# Mutating a minibinder against an FMN reductase-like protein

The starting design is a helical minibinder of 84 residues that rests against a largely helical patch of its target, an NADPH-dependent FMN reductase-like domain-containing protein from Bacillota. All structures and binding effects here are computed, not measured.

Target sequence: MKVVIIYGNGRKGSTYNCVQIIKRTIGQYEDVKFEEIWLPKDFPELCCGCFNCILKGELFCPHSEYVYPIVNSIIEADGIIMASPAYGLDVSGAMKTLIDHLCFMWMPHRPHNEVFSKIGFVVSTAAGSGMKRTNKTMKLALNYMGFKRVYDFGSAVAASRWEDVKGSKKLIIEKKLIKKSHKYYQSLVDRKKLKSRLSTRLTFIVMRKMISGYQDGNIDKEYWKSMGWFDNIKPV

Starting binder sequence: GLSKEEKEKLLDEAEKELEKVVDSSQPNSKDKQKLIFILRFMVGVLSDDKDLLDDLEPIAGGLNAIFGTGDFSELYEELKKKYS

The two are predicted to dock like this:
């Protein structure tokens, strides 16, 4: 089992420590290979807004040398953990930068077949608030790729540093994270047997009909045709 | 409110109607997409599926871009006010 972790900042703070609880919990059940991606270090480029990835293909992104390794890691993984502090009441700028570069693989464009069986877990912490919005941003990004299930955890830690979080608060966080991590692991084991989310199935049938009506040669239409998705193949 | 059995029956009918509208031979017009959007929203309400309802927000934005309008985001907000 392989799980890819994407950290929205380089600091090993409260969000990082929450992810370590998840890693330890699921690692108790089997030997899990973790790959860690650290933003912005592993993705240092802002989106140019050129739309090349959508209109021409992902290899035409000026930053494809950074996009391609991360996409490959996602495709190869059974599960993804996205972790971001809620600095400005939403995801870190570095996490948003990555999300901006991945829109070409959302269901309205060219979703990867391998992603439809993946399980996600989105994690955020803040000193005060912003966890719901932060988790919503990350959860929507994974759901639009077609993820099978996406779990979430958000906590206000009432401190700027993990070391300063009260012991009683740490115990509450740990208990909740262990419980959610068990559910996350169960879904990872069962991911190929689970039914796709209702929203994913509805989005797929609507986009199938819409894309089938595009002009021949449209990059999304040719991709969907090549996958056999107009011929009753049902990846969702 | 509706009973669990009534919601399940209406949900099944809404899903069948949605599939029928999607698969119709009619062009992918703005009016067709508005009807599909409304049916998707009704499915989310009847199934108590908050993630489905949340997913519709940026989908409305995408439909706005396709048709060069603001109507789908306005529709989403109107449906939220009426059914939430």
């Amino acid at each position: 089992m392989k799980v890819v972790i994407i950290y929205g900042n380089g600091r090993k703070g409260s969000t990082y420590n929450c992810v370590q609880i998840i890693k330890r919990t699921i690692g108790q059940y089997e030997d899990v290979k973790f790959e860690e991606i650290w933003l912005p270090k592993d993705f240092p480029e802002l989106c140019c807004g050129c739309f090349n990835c959508i209109l021409k293909g992902e290899l035409f992104c000026p930053h494809s040398e950074y996009v391609y390794p991360i996409v490959n890691s996602i495709i190869e993984a059974d599960g993804i953990i996205m972790a971001s502090p809620a600095y400005g009441l939403d995801v870190s700028g570095a996490m948003k930068t990555l999300i901006d570069h991945l829109c070409f693989m959302w269901m309205p464009h060219r979703p990867h077949n391998e992603v439809f069986s993946k399980i996600g877990f989105v994690v955020s912490t803040a000193a005060g608030s912003g966890m719901k919005r932060t988790n919503k941003t990350m959860k929507l990004a994974l759901n639009y790729m077609g993820f099978k299930r996406v779990y979430d955890f958000g906590s206000a830690v009432a401190a700027s540093r993990w070391e300063d979080v009260k012991g009683s608060k740490k115990l509450i966080i740990e208990k909740k994270l262990i419980k959610k991590s068990h559910k996350y692991y169960q879904s990872l084991v069962d991911r190929k047997k689970l039914k796709s989310r209702l929203s994913t199935r509805l989005t797929f049938i609507v986009m199938r009909k819409m894309i089938s009506g595009y002009q021949d040669g449209n990059i999304d239409k040719e991709y969907w045709k090549s996958m056999g998705w107009f011929d009753n193949i049902k990846p969702v | 409110g509706l009973s669990k059995e009534e919601k399940e029956k209406l949900l099944d009918e809404a899903e069948k109607e949605l599939e029928k509208v999607v698969d119709s031979s009619q062009p992918n017009s703005k009016d067709k997409q508005k009807l599909i959007f409304i049916l998707r929203f009704m499915v989310g309400v009847l199934s108590d599926d908050k993630d489905l309802l949340d997913d519709l927000e940026p989908i409305a934005g995408g439909l706005n871009a396709i048709f060069g309008t603001g109507d789908f985001s306005e529709l989403y907000e109107e449906l939220k006010k009426k059914y939430s």

On binder helix 1, Leu18 lies against target Leu202, and Val22 against target Val206 and Lys209. On helix 2, Arg40 hydrogen-bonds to target Thr203, while Val43 meets target Leu198 and Leu202.

Binder helix 3 supplies the salt bridges: Asp51 pairs with target Lys139, Asp54 and Glu57 with target Lys136, and Asp55 with target Arg197. On the same helix, Leu52 contacts target Leu198 and Ser199, and Pro58 rests on target Tyr144.

Each mutant is made from, and compared with, the best design so far, called the reference. Mutations are always in the binder.

## Glu15 to Lys and Ile36 to Val

What verdict would you give Glu15 to Lys with Ile36 to Val for binding the target?

Result: Unfavourable; predicted binding drops sharply. In the reference, Glu15 on helix 1 grazes target Leu198, and Ile36 on helix 2 grazes target Val206. The mutant cannot be placed reliably on the target, so its contacts are unknown. A charge reversal may suit this lysine- and arginine-rich site poorly, but its effect cannot be separated from that of shortening Ile36.

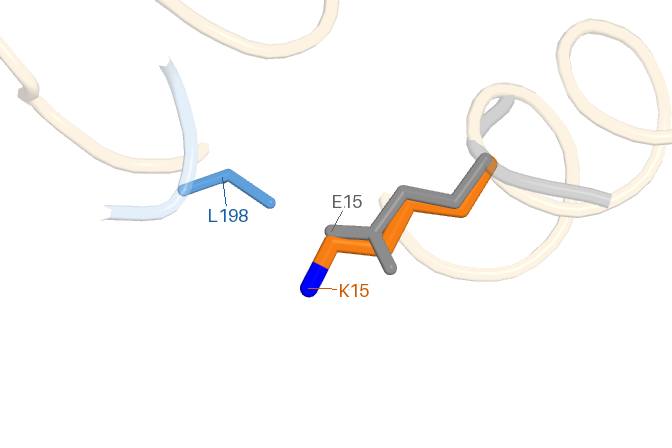
Glu15 to Lys near target Leu198, overlaid on the reference pose, with the old side chain gray, the new one orange and target residues blue. Throughout, dashed lines are the polar contacts of just the one model drawn; the text goes by what most predictions agree on, which may be fewer bonds.

## Asn28 to Ile and Glu57 to Trp

Does pairing Asn28 to Ile with Glu57 to Trp undermine what the reference already does well?

Result: Yes, it severely undermines predicted binding. Asn28, in a loop, has only a glancing contact with target Met210, whereas Glu57 forms a salt bridge with target Lys136. No dependable binding arrangement emerges for the mutant. Bulky, neutral tryptophan cannot keep that charge pair, although either mutation could be responsible.

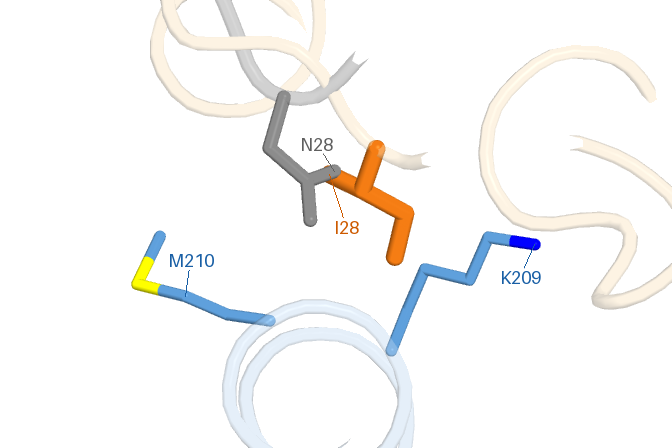
Asn28 to Ile, overlaid on the reference pose, with target Lys209 and Met210.

## Val22 to Tyr

Does Val22 to Tyr improve binding to the target?

Result: No, it makes predicted binding far worse. Valine on helix 1 sits against target Val206 and Lys209, and with tyrosine there the binder's position becomes uncertain. A plausible reading is that the large ring does not fit a space suited to a compact side chain.

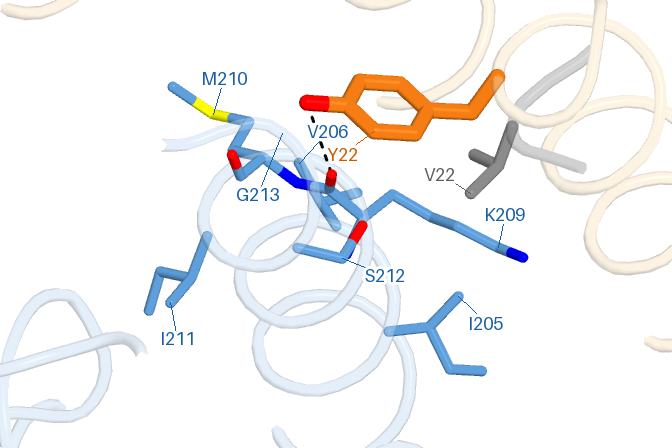
Val22 to Tyr with target residues including Ile205, Val206, Lys209 and Met210.

## Gln33 to Tyr

Would the Gln33 to Tyr mutant bind more weakly than the reference, or more strongly?

Result: Much more weakly, according to the prediction. Gln33 on helix 2 just reaches target Val206 and Met210, and the mutant has no well-defined placement. A rigid ring may be harder to accommodate than flexible glutamine, but such light contacts do not explain so large a loss.

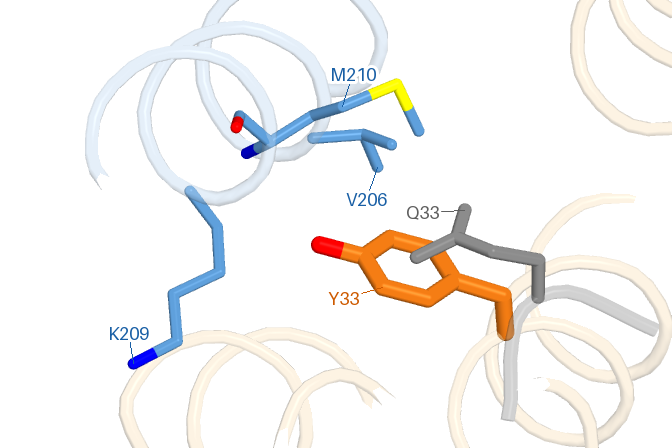
Gln33 to Tyr with target Val206, Lys209 and Met210.

## Val22 to Tyr and Asn28 to Leu

Should the mutant combining Val22 to Tyr and Asn28 to Leu be considered a downgrade from the reference?

Result: Yes, a large predicted downgrade. Tyrosine again replaces the valine beside target Val206 and Lys209, while leucine makes the loop near target Met210 more hydrophobic. The modelled complex is unreliable. Since Tyr22 alone already causes a large loss, the lesson is only that Leu28 does not rescue it.

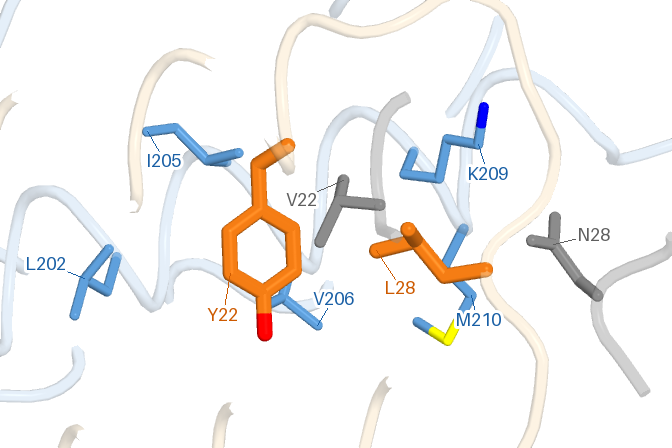
Val22 to Tyr and Asn28 to Leu with target Leu202, Ile205, Val206, Lys209 and Met210.

## Asp55 to Gly and Glu57 to Asn

How would you judge Asp55 to Gly with Glu57 to Asn for binding the target?

Result: Unfavourable; computed binding falls steeply. Asp55 pairs with target Arg197, hydrogen-bonds to target Ser199, and both leans on target Tyr144 and shares a backbone hydrogen bond with it. Glu57 pairs with target Lys136. The mutant, which finds no convincing position, lacks both charges, and glycine may also loosen helix 3. Each mutation's share of the loss is unknown.

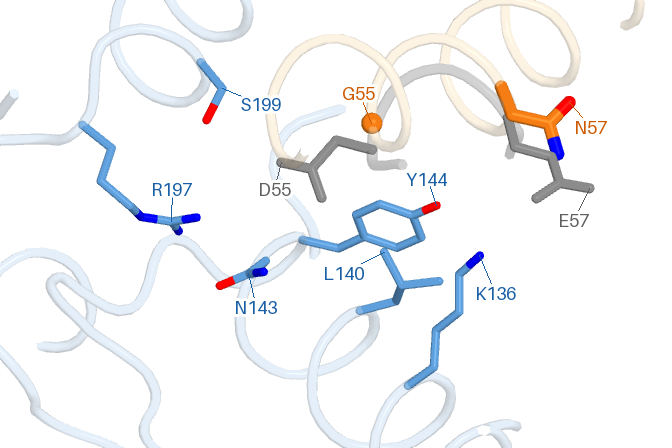
Asp55 to Gly and Glu57 to Asn with target residues including Lys136, Tyr144, Arg197 and Ser199.

## Asp54 to Tyr and Leu63 to Pro

Do Asp54 to Tyr and Leu63 to Pro undermine the reference's strengths?

Result: Yes, they greatly weaken modelled binding. Asp54 lies against target Lys136 in a salt bridge, and Leu63 brushes target Met210. The mutant's contacts cannot be read with confidence. Tyrosine removes a charge, and proline, lacking a backbone NH, tends to break helices, so either change to helix 3 could be costly.

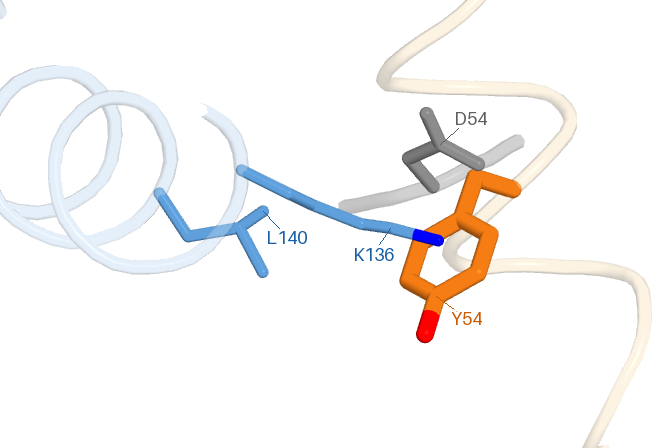
Asp54 to Tyr with target Lys136 and Leu140.

## Asn28 to Tyr

Does Asn28 to Tyr improve binding?

Result: No, binding is predicted to be much worse. The loop asparagine only skims target Met210, yet its replacement leaves the complex poorly defined. The contacts offer no explanation. Every mutant with a larger, more hydrophobic residue here fares badly, which may mean the loop's shape depends on asparagine, though only tyrosine is tested alone.

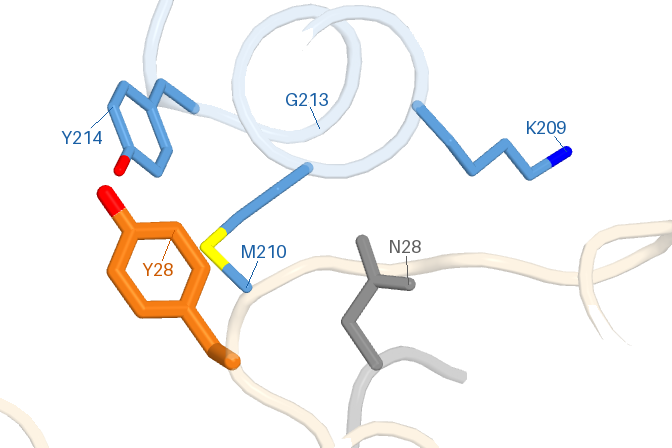
Asn28 to Tyr, overlaid on the reference pose, with target Lys209, Met210, Gly213 and Tyr214.

## Ile66 to Gly

Would Ile66 to Gly make binding weaker or stronger?

Result: Far weaker, the calculation suggests. Ile66 on helix 3 makes marginal contact with target Met210, and the mutant has no clear seat on the target. Glycine removes the hydrophobic side chain and favours helices poorly, so the damage may lie in the binder's own fold.

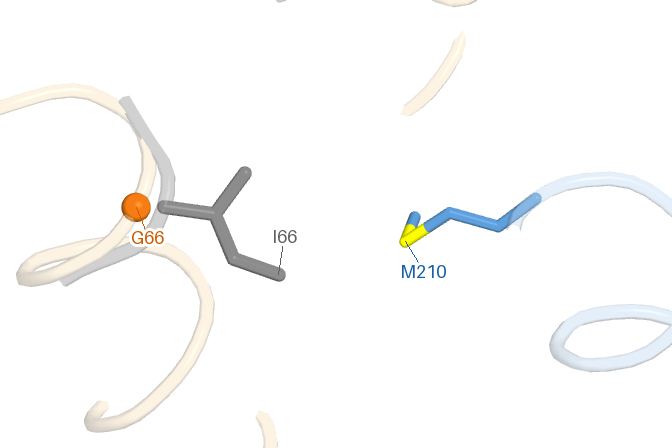
Ile66 to Gly, overlaid on the reference pose, with target Met210.

## Val22 to Ala

Is the Val22 to Ala mutant a downgrade from the reference?

Result: Yes, a large one in predicted binding. Alanine offers less surface to target Val206 and Lys209, and no trustworthy arrangement is found. With both alanine and tyrosine disfavoured, this position seems to need something close to valine's size and shape. The starting design remains the reference.

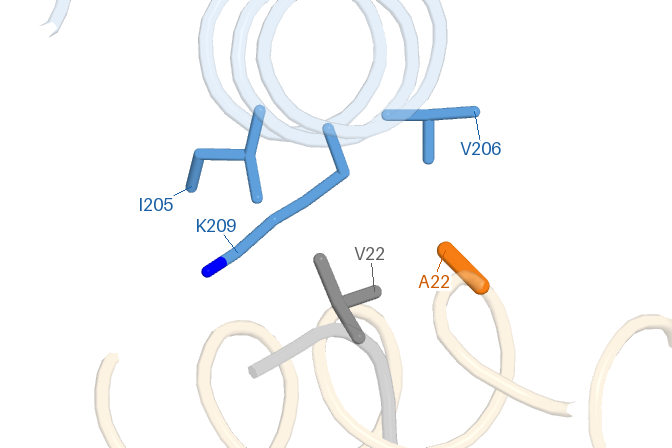
Val22 to Ala with target Ile205, Val206 and Lys209.

## Gln26 to Glu and Asp55 to Glu

What verdict would you give Gln26 to Glu with Asp55 to Glu?

Result: Favourable; predicted binding rises greatly. Loop position 26 has no stable target contact before or after. Glu55 keeps aspartate's links to target Tyr144, Arg197 and Ser199, and adds contact with target Leu140 and a hydrogen bond to target Asn143. Its extra methylene plausibly gives the same charge a better reach, although neither mutation is isolated and Glu26 could contribute through attraction to the basic site. Both are carried forward in the new reference.

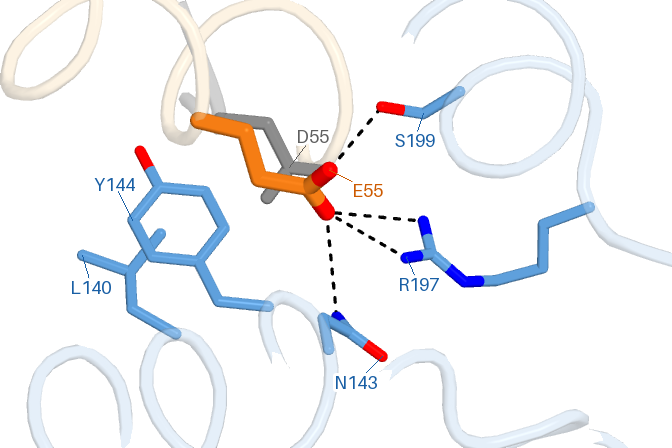
Asp55 to Glu with target Leu140, Asn143, Tyr144, Arg197 and Ser199.

## Val21 to Ile

Does Val21 to Ile undermine what the new reference does well?

Result: No, it builds on it, with better predicted binding. Neither residue at this helix 1 position steadily touches the target. Elsewhere, binder Asp12 gains a salt bridge to target Lys195, and binder Glu15 settles against target Arg201 and pairs with its charge. Binder Ile36 and Leu52 lose contact with target Val206 and Leu198, respectively. The added carbon may act indirectly, adjusting how helix 1 lies. Ile21 joins the reference.

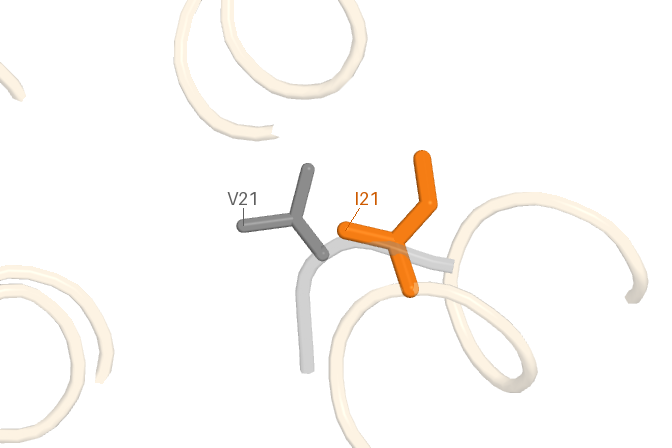
Val21 to Ile, with no target residue near enough to be drawn.

## Pro58 to Ile

Does Pro58 to Ile improve binding to the target?

Result: No, it makes computed binding far worse. Pro58 on helix 3 rests on target Tyr144, whereas Ile58 meets target Leu140 instead. Binder Glu55 also stops lying against Tyr144. Removing a proline from a helix can look attractive, but here the lost contact with the tyrosine probably outweighs any benefit. The reference is unchanged.

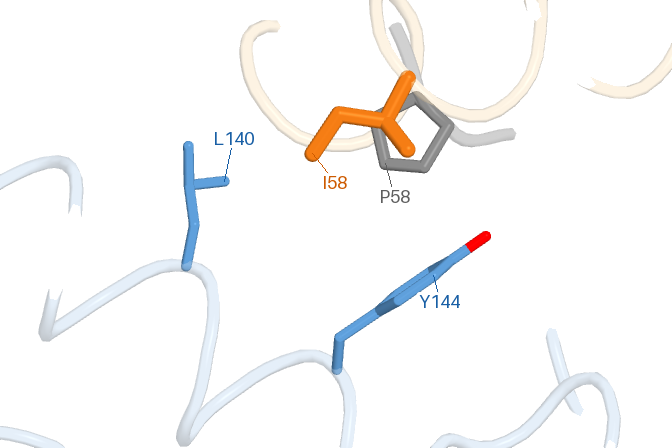
Pro58 to Ile, with the old binder overlaid on the new pose beside target Leu140 and Tyr144.

## Leu18 to Val and Val22 to Ile

Would the mutant with Leu18 to Val and Val22 to Ile bind more weakly than the reference, or more strongly?

Result: It is expected to bind much more weakly. In the reference, Leu18 touches target Leu202 and Ile205, but the shorter Val18 reaches only Leu202. Ile22 keeps valine's current contacts with target Ile205 and Lys209 and adds Val206. Lost coverage at position 18 or crowding at position 22 could explain the drop. Neither mutation is kept.

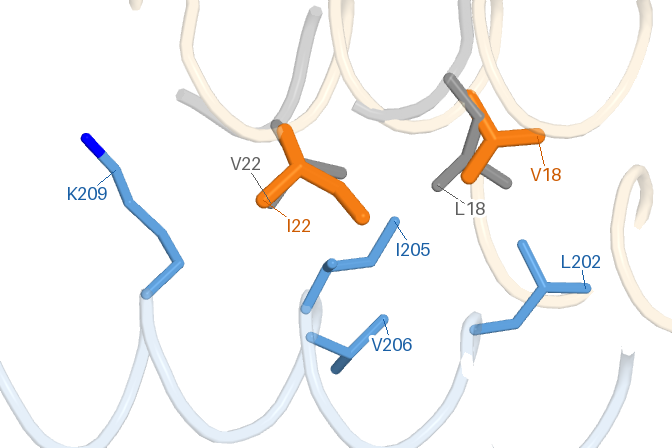
Leu18 to Val and Val22 to Ile with target Leu202, Ile205, Val206 and Lys209.

## Leu18 to Phe and Pro58 to Ile

Should Leu18 to Phe with Pro58 to Ile count as a downgrade?

Result: No, it is a predicted upgrade. Phe18 retains leucine's contacts with target Leu202 and Ile205 and extends to Val206, its broad ring covering more of this hydrophobic face. Ile58 this time preserves proline's contact with target Tyr144 and also reaches target Pro108.

This mutant differs from the Ile58 single mutant only by Phe18, so phenylalanine helps in that setting, perhaps by shifting how the binder sits. Whether Ile58 adds anything is unknown, because Phe18 is not tested with proline. Both mutations enter the reference.

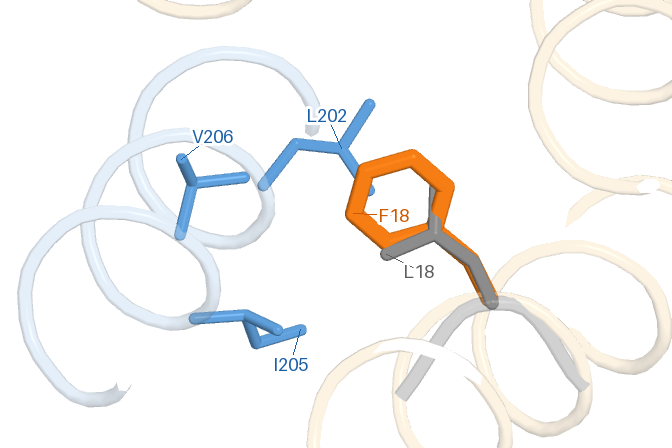
Leu18 to Phe with target Leu202, Ile205 and Val206.

## Ser25 to Ala

What is your verdict on Ser25 to Ala for binding the target?

Result: Neutral; predicted binding is about flat. Serine and alanine at this loop position both make only faint contact with target Lys209, suggesting that the hydroxyl contributes little. The reference keeps Ser25.

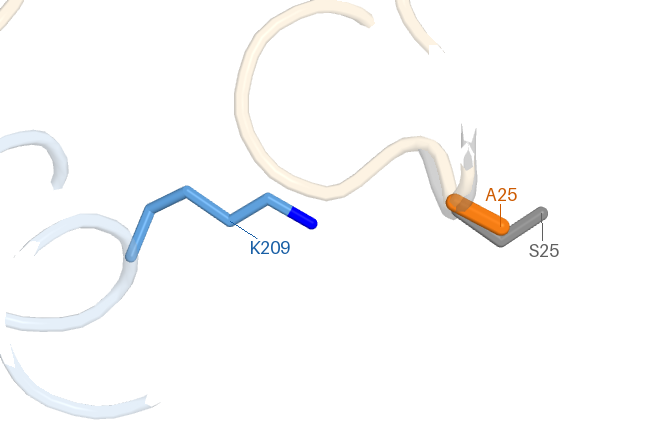
Ser25 to Ala with target Lys209.

## The final design and what the target wants

The best design carries Leu18 to Phe, Val21 to Ile, Gln26 to Glu, Asp55 to Glu and Pro58 to Ile. It is predicted to bind far better than the start, with a confidently modelled interface.

Final binder sequence: GLSKEEKEKLLDEAEKEFEKIVDSSEPNSKDKQKLIFILRFMVGVLSDDKDLLDELEIIAGGLNAIFGTGDFSELYEELKKKYS

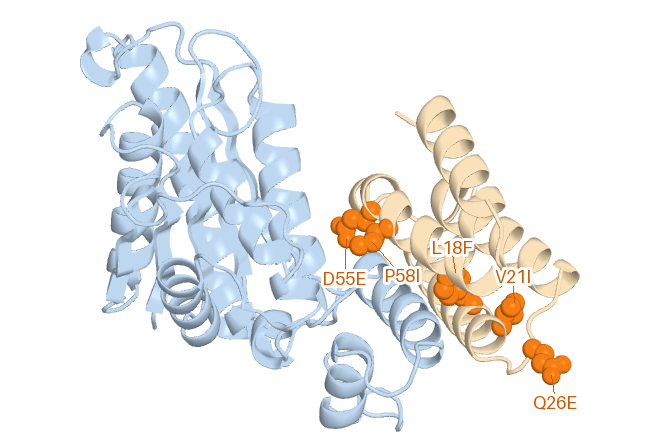
The whole final complex, with the target pale blue, the binder pale orange and side chains that differ from the start as orange spheres.

The predictions favour hydrophobic cover along the target helix from Leu202 to Met210. That means a large side chain such as phenylalanine at binder position 18 and a compact valine at 22, with Ile21 helping indirectly. Binder Met42, Ile59, Leu63, Ala65 and Ile66 complete the cover.

They also favour acidic residues facing the surrounding positive charges. Binder Asp12, Glu15, Glu19 and Asp23 engage the target's Lys195, Arg201, Arg208 and Lys234, while binder Asp51 and Asp54 engage its Lys139, Arg197 and Lys136. The best designs have glutamate at position 55, linking target Asn143, Tyr144, Arg197 and Ser199, and a nonpolar residue at 58 that stays against target Tyr144.

The predictions argue against tyrosine or alanine at binder position 22, tyrosine at 28 or 33, and glycine at 66, even though the last three positions start with little target contact. Removing interface acids, shrinking position 18 and placing proline at 63 also look unwise, although that evidence comes only from paired mutations.